A methionine flanked by lysines juts from a helix of the target, a bacterial dihydrofolate reductase, at the site where a 65-residue minibinder is modelled to sit.

The target sequence is: MVNLIVAIGKNNVIGKGNKLPWHYKEDMKYFKKTTTNQTVIMGEETFKSILSYIDKPLPNRTSVIATLSDYTYPGVETTNDIIKYLKNYPKDKEIFIIGGKIIYDLTLDIADRLYITHIDKEYEGDVFFKTINYEKYNKIMENIIGELNFSIYERR

The starting binder is: MTIFEQVLAIFRRHASPADQARTLRAFREGYEAKTDGAIETLNAAFLRYSITYDELDELVDLGNQ

A model of the two together, with the target as the first chain:
């Protein structure tokens, strides 16, 4: 099961520089709850951003770095072909795509489920999620907490 | 108790003394400068340590004072 998880502002923004444009504790809790004890796959820039933020890989997760460079981190798997990696991933296991922009753009069309936090507010930013064709998905879960709508979409 | 003492009381349950000092200094710097640095420090701590969901609520409330 290939899952993509992202929080998206009302104007499709997902980032401002190397940071999130917002600080929603409920989205932080949701991210931690959803991805703890899971395999997470991310681009090199996202992995380095996590290191700069917490000085280690996300705890209690198996991290995989998608990169075309010779970058490595001790104890962390890398791949230079994220599409091949995801297509060969065991069907009975979960993997979560956690960004960034380039990785989301490459993988949206092969993700089986989309975990989207819709934020009902516009934010200033310079990184945007590409338009989703929702006709390809069924919404299988929705939970609204304040201006956050936690939705799960499953590919038809 | 000061805001900083309350924040430290939570971090003390999860982090070494050295990590407590670094985290508290980063939080104090952001809090006193009134920047996003305070909330960013709390979010980083939540991701890094076994801080509970209730403890995160307390920390965020403190950081917004």

All structures here, and all verdicts on whether binding rises, falls or holds, are computed rather than measured. Each mutant is compared with the parent sequence, the best design so far, and its swaps are kept only if it improves on that parent.

Problem: Binder L47, in helix 3, rests against target M28 and Y53. Is predicted binding diminished by L to P at position 47?

Solution: Yes, greatly, and no reliable bound structure emerges. Proline probably distorts the helix while removing leucine's hydrophobic reach.

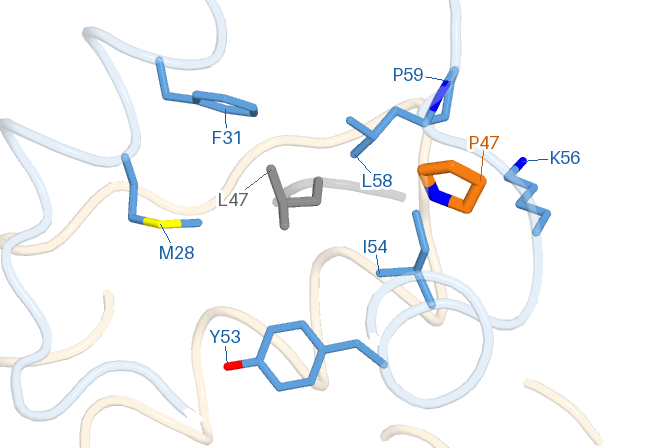
L to P at position 47, laid onto the parent's pose, with the old side chain gray, the new one orange, and target residues including M28 and Y53 blue. Here and below, any dashes link polar atoms that lie close in one sampled model; the text follows the consensus of the predictions, so the two can differ.

Problem: Binder Y53, in helix 4, lies against target K29. Could you say whether, after Y to D at position 53, the binder is expected to attach better?

Solution: Yes, far better, and this mutant becomes the parent sequence. Aspartate still touches K29, and the backbone of binder I51 gains a hydrogen bond to target K32. A negative charge plausibly suits this lysine-rich patch, although D53 forms no salt bridge.

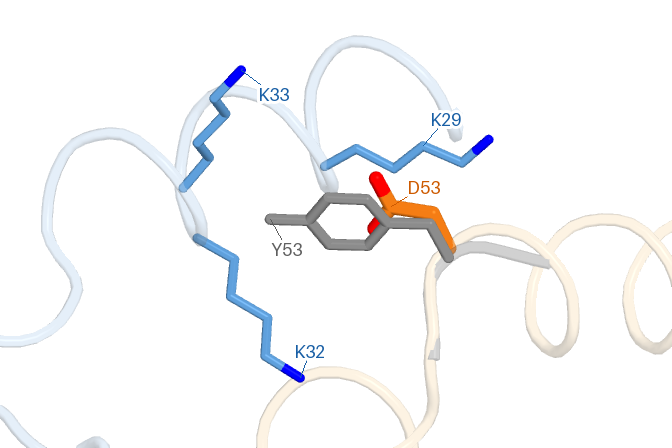
Y to D at position 53, with target K29, K32 and K33.

Problem: Binder V60, in helix 4, contacts target K25. Rank V to S at position 60 against the parent sequence: which is predicted to bind more strongly?

Solution: The parent, by a wide margin. Serine only grazes K25, and is probably too small and polar to cover the lysine's hydrocarbon stem.

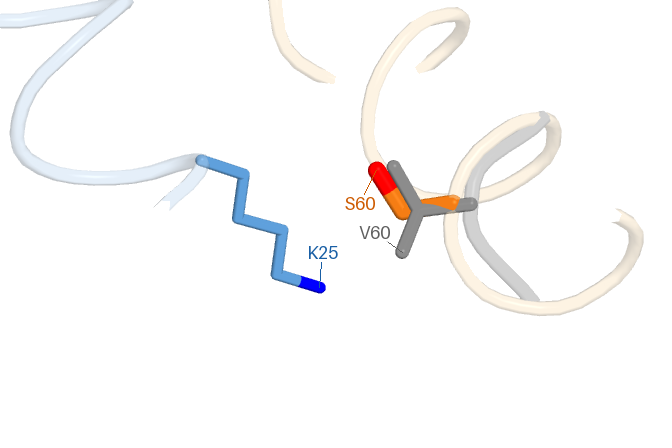
V to S at position 60, with target K25.

Problem: Binder A44, in helix 3, touches target Y53, while binder L56, in helix 4, meets target K25 and K29. Is computed binding lower or higher after A to Y at position 44 and L to Q at position 56?

Solution: Much lower, with no trustworthy placement of the binder. Tyrosine may crowd the interface and glutamine may spoil a nonpolar contact, but their effects cannot be separated.

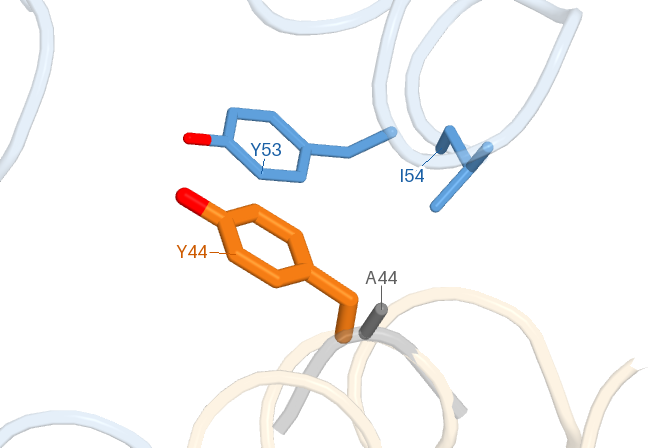
A to Y at position 44, with target Y53 and I54.

Problem: Binder Y49, in a loop, hydrogen-bonds through its backbone to target K32. Is the binder predicted to bind better with Y to F at position 49?

Solution: No, about the same, so tyrosine stays. F49 only brushes K32, suggesting that neither the hydroxyl nor this particular backbone bond is essential.

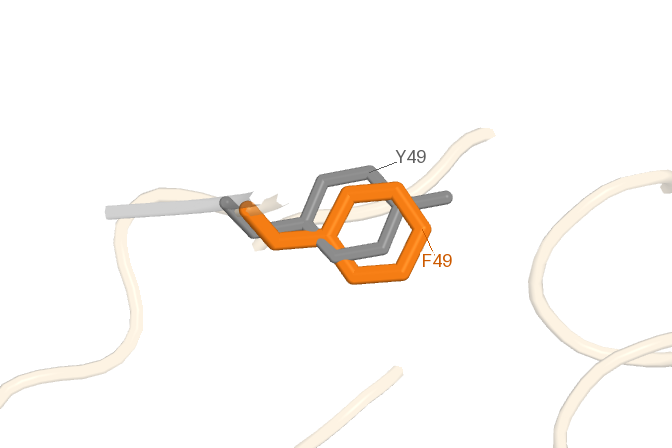
Y to F at position 49, with no target residue near enough to draw.

Problem: In helix 3, binder N43 touches target M28, and binder L47 touches target M28 and Y53. Is predicted binding better, worse or the same with N to W at position 43 and L to V at position 47?

Solution: Far worse. Tryptophan spreads over target H23, Y24 and M28, while valine reaches only target I54. Binder F46 and Y49 lose their backbone bonds to target K32, so the swaps together may shift the binder's seating.

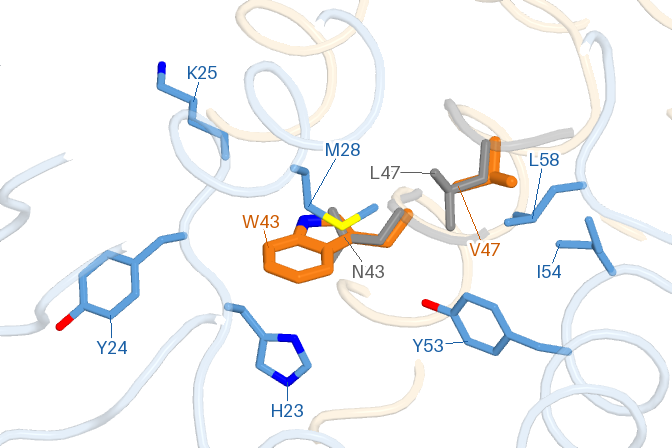
N to W at position 43 and L to V at position 47, with target residues including H23, Y24, M28 and I54.

Problem: The parent sequence still has L47 against target M28 and Y53. Is modelled binding diminished by L to S at position 47?

Solution: Yes, sharply, and the binder's position becomes uncertain. Serine disturbs a helix less than proline does, so losing the hydrophobic side chain is probably damaging in itself.

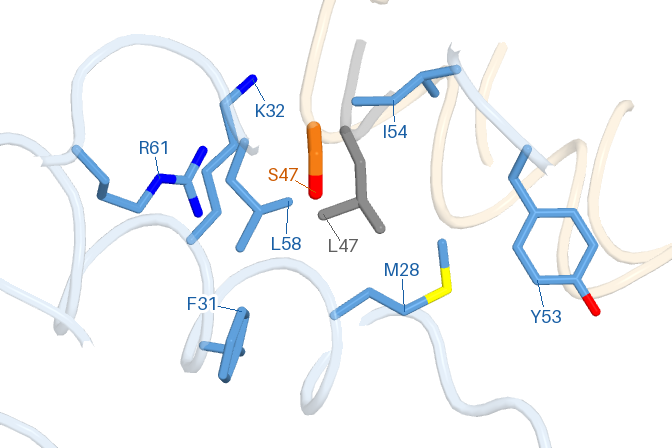
L to S at position 47, with target residues including M28, F31 and Y53.

Problem: Binder L56 sits against target K25 and K29. After L to F at position 56, is the binder expected to attach better than before?

Solution: Yes, it attaches better in the prediction, and the swap is kept. Phenylalanine retains both lysines and also reaches target M28, while binder N43 gains a hydrogen bond to target H23. The larger ring likely fills space beside the methionine.

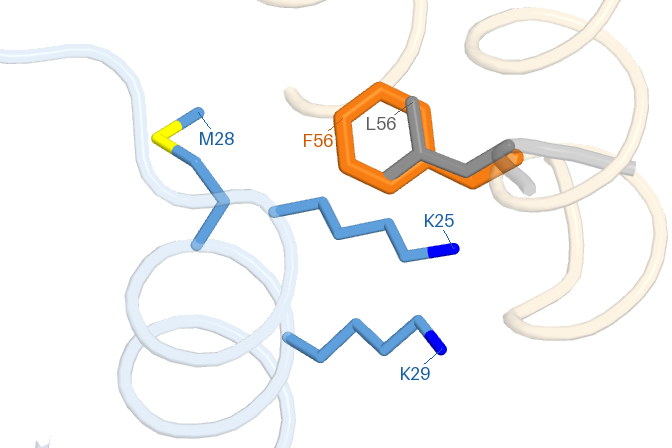
L to F at position 56, with target K25, M28 and K29.

Problem: Binder T23, in helix 2, and S50, in a loop, make no lasting contact with the target. Which is predicted to bind more strongly, the parent sequence or a mutant with T to Y at position 23 and S to P at position 50?

Solution: The mutant appears stronger, and both swaps carry forward. Tyrosine just skims target I54, and proline target K32. Elsewhere, binder R22 gains a salt bridge to target D55, binder L47 reaches target F31, and binder R48 meets target K56. The benefit may be indirect, perhaps through a stiffer loop or a resettled helix, and neither swap can claim it alone.

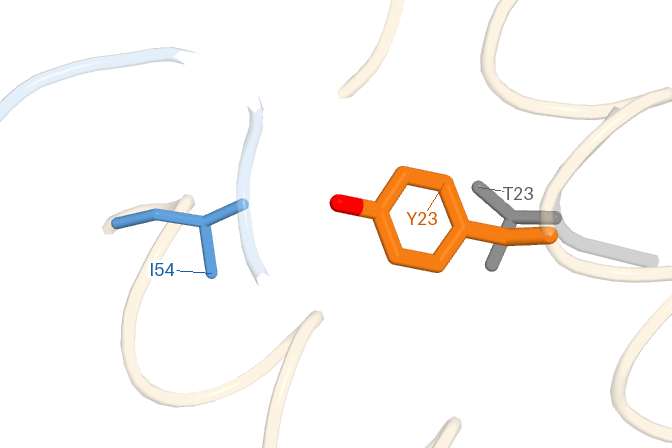
T to Y at position 23, with target I54.

Problem: Binder D61, in helix 4, has only a glancing contact with target K25. Is computed binding lower or higher after D to E at position 61?

Solution: Neither; it is essentially the same. Glutamate keeps the charge and finds no regular partner, as suits a position at the rim of the interface.

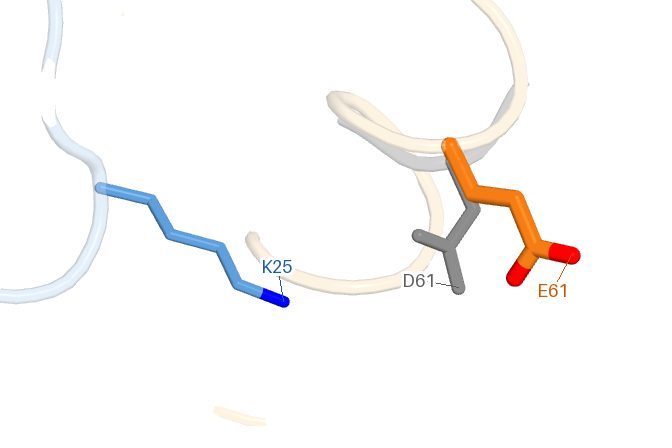
D to E at position 61, with target K25.

Problem: Binder L47 now nestles among target M28, F31 and L58. Does predicted binding improve with L to M at position 47?

Solution: No, it is about the same, and leucine stays. Methionine touches target M28 and I54, so a flexible hydrophobic chain of similar size seems an adequate substitute.

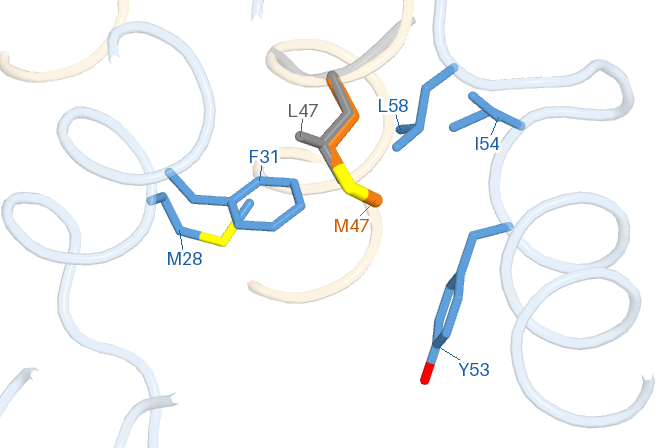
L to M at position 47, with target residues including M28, F31, I54 and L58.

Problem: Binder I51, in the loop, offers a backbone hydrogen bond to target K32. Can you tell whether I to Y at position 51 leaves expected binding better, worse or the same?

Solution: About the same. The bond persists, presumably because it needs no particular side chain. Binder L47 loses touch with target F31 and L58 at no evident cost.

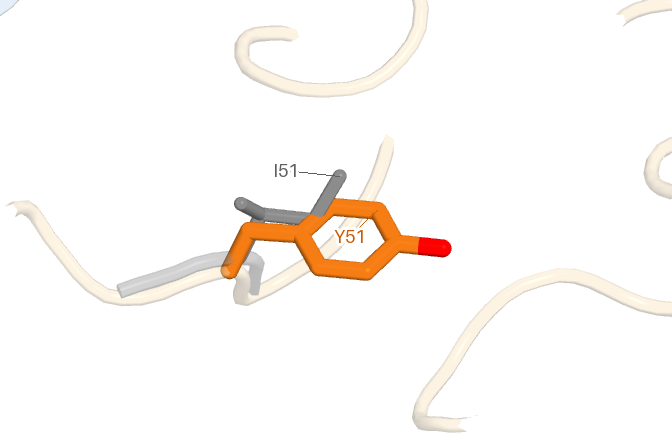
I to Y at position 51, with no target residue close enough to show.

Problem: Binder F46, in helix 3, lies across target M28, K29 and K32, and its backbone hydrogen-bonds to K32. Is predicted binding diminished by F to Y at position 46?

Solution: No, it is about unchanged, and phenylalanine stays. Tyrosine preserves all those contacts, though binder L47 slips away from target F31. The shared aromatic ring probably does the work.

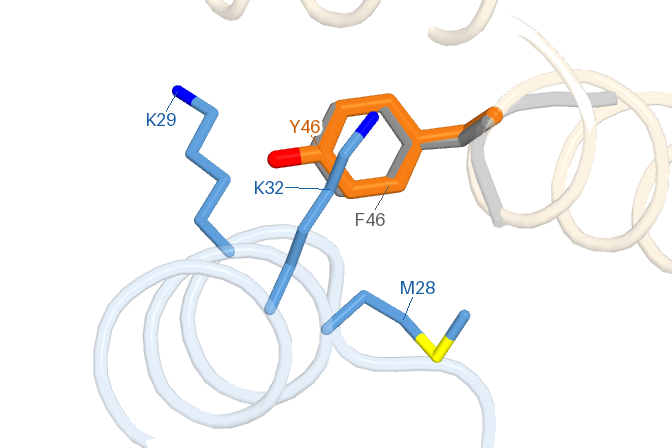
F to Y at position 46, with target M28, K29 and K32.

Problem: Binder A44 touches target Y53, and binder D53 touches target K29. Would you expect better attachment after A to Y at position 44 and D to Y at position 53?

Solution: No, the binder is predicted to attach far less well. Binder Y44 contacts target Y53 and I54, and the restored tyrosine still meets K29, but binder I51 loses its bond to target K32. Undoing the earlier aspartate gain could explain the drop, leaving the effect of position 44 uncertain.

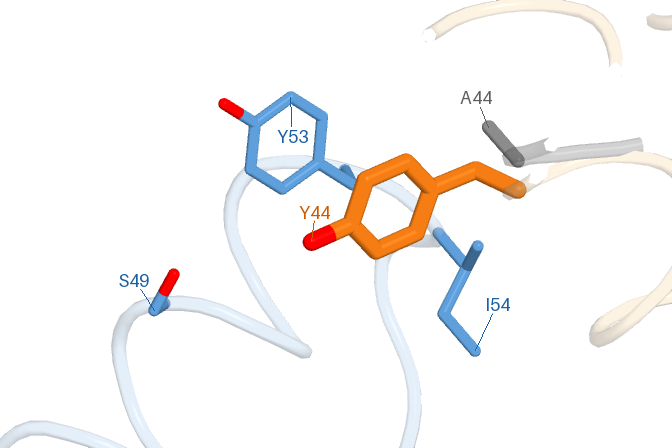
A to Y at position 44, with target S49, Y53 and I54.

Problem: Binder R22, in helix 2, forms a salt bridge with target D55. Binder D57, in helix 4, bridges to target K25 and K29, close to the like-charged target E26. Rank R to S at position 22 plus D to Q at position 57 against the parent sequence: which binds more strongly in the model?

Solution: The parent, by far. Serine has no stable contact, while glutamine leans on K25 and hydrogen-bonds to K29. Losing charge pairs at both positions is the likely cause.

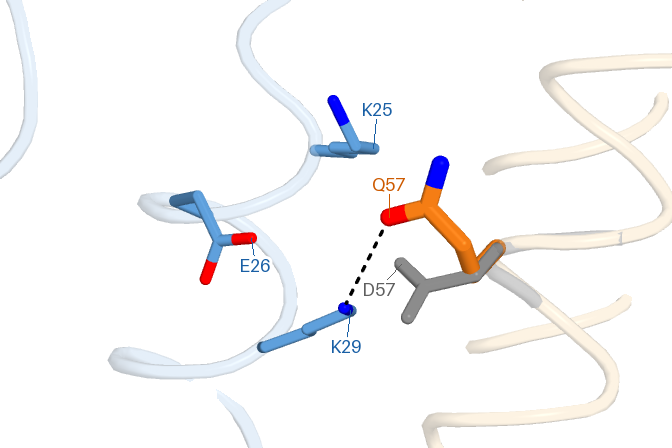
D to Q at position 57, with target K25, E26 and K29.

Problem: Binder R48, in helix 3, hydrogen-bonds to the backbone of target I54 and rests against both I54 and the similarly positive target K56. Is predicted binding lower or higher after R to W at position 48?

Solution: Much lower. Tryptophan touches target I54, K56 and P59, and binder E40 picks up target Y53, but the hydrogen bond is gone. That bond may be worth more than extra packing and relief from charge repulsion.

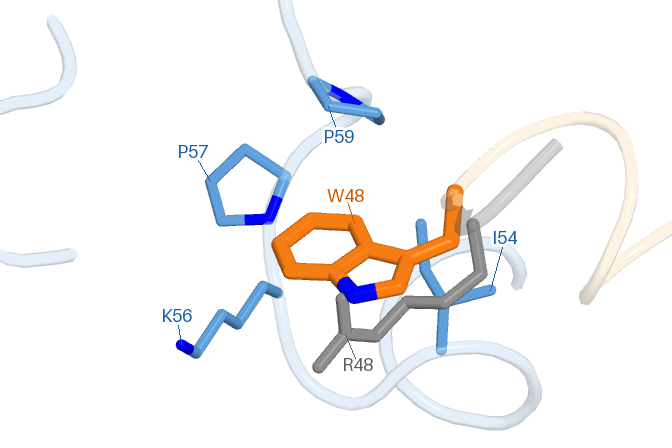
R to W at position 48, with target I54, K56, P57 and P59.

Problem: Binder R22 pairs with target D55, and binder F46 covers target M28, K29 and K32. Is the binder computed to bind better with R to N at position 22 and F to I at position 46?

Solution: No, far worse, and no convincing complex forms. Asparagine cannot make the salt bridge, and branched isoleucine may replace a flat ring poorly. Either or both could be responsible.

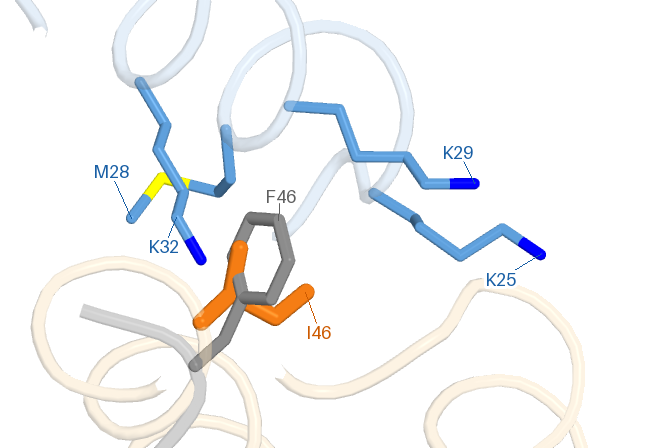
F to I at position 46, with target K25, M28, K29 and K32.

Problem: Binder D57 forms salt bridges with target K25 and K29, near target E26. Is predicted binding better, worse or the same with D to Q at position 57 alone?

Solution: Worse. Glutamine touches K25 and hydrogen-bonds to K29, and binder L47 loses target F31. The salt bridges apparently outweigh any repulsion from E26. The drop is milder than when R to S at position 22 accompanies this swap, suggesting that binder R22 contributes too.

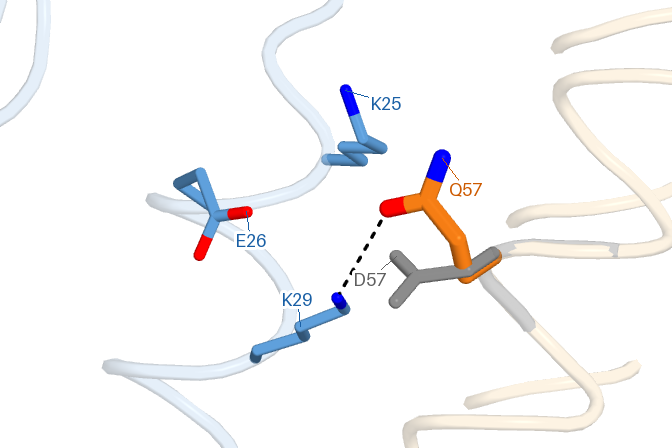
D to Q at position 57, beside target K25, E26 and K29.

The best design overall carries T to Y at position 23, S to P at position 50, Y to D at position 53 and L to F at position 56. It is predicted to bind far better than the start, and its interface is modelled with confidence.

Its sequence is: MTIFEQVLAIFRRHASPADQARYLRAFREGYEAKTDGAIETLNAAFLRYPITDDEFDELVDLGNQ

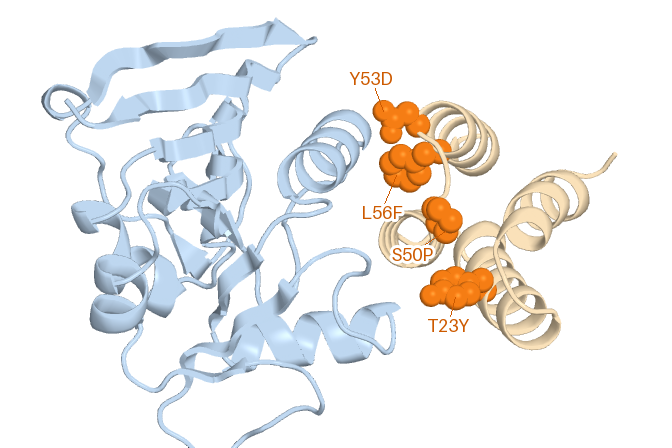
The whole final complex, with the target pale blue, the binder pale orange, and side chains that differ from the start as orange spheres.

The predictions favor a hydrophobic cluster around target M28, with an aromatic ring at binder position 46, leucine or methionine at 47, and phenylalanine at 56. Beside it, they favor aspartates at binder positions 53 and 57 facing the target's lysines, valine at 60 against target K25, and a backbone placed to accept hydrogen bonds from target K32. Across the site, binder arginines at 22 and 48 suit target D55 and the backbone of target I54. Binder Y23 and P50 are favored as a pair, while positions 49, 51 and 61 tolerate the swaps tried.

The predictions argue against proline or serine at binder position 47, serine at 60, tryptophan at 48, and giving up the negative charge at 53 or 57. Bulky rings at 43 and 44 also call for caution, though they appear only alongside other swaps.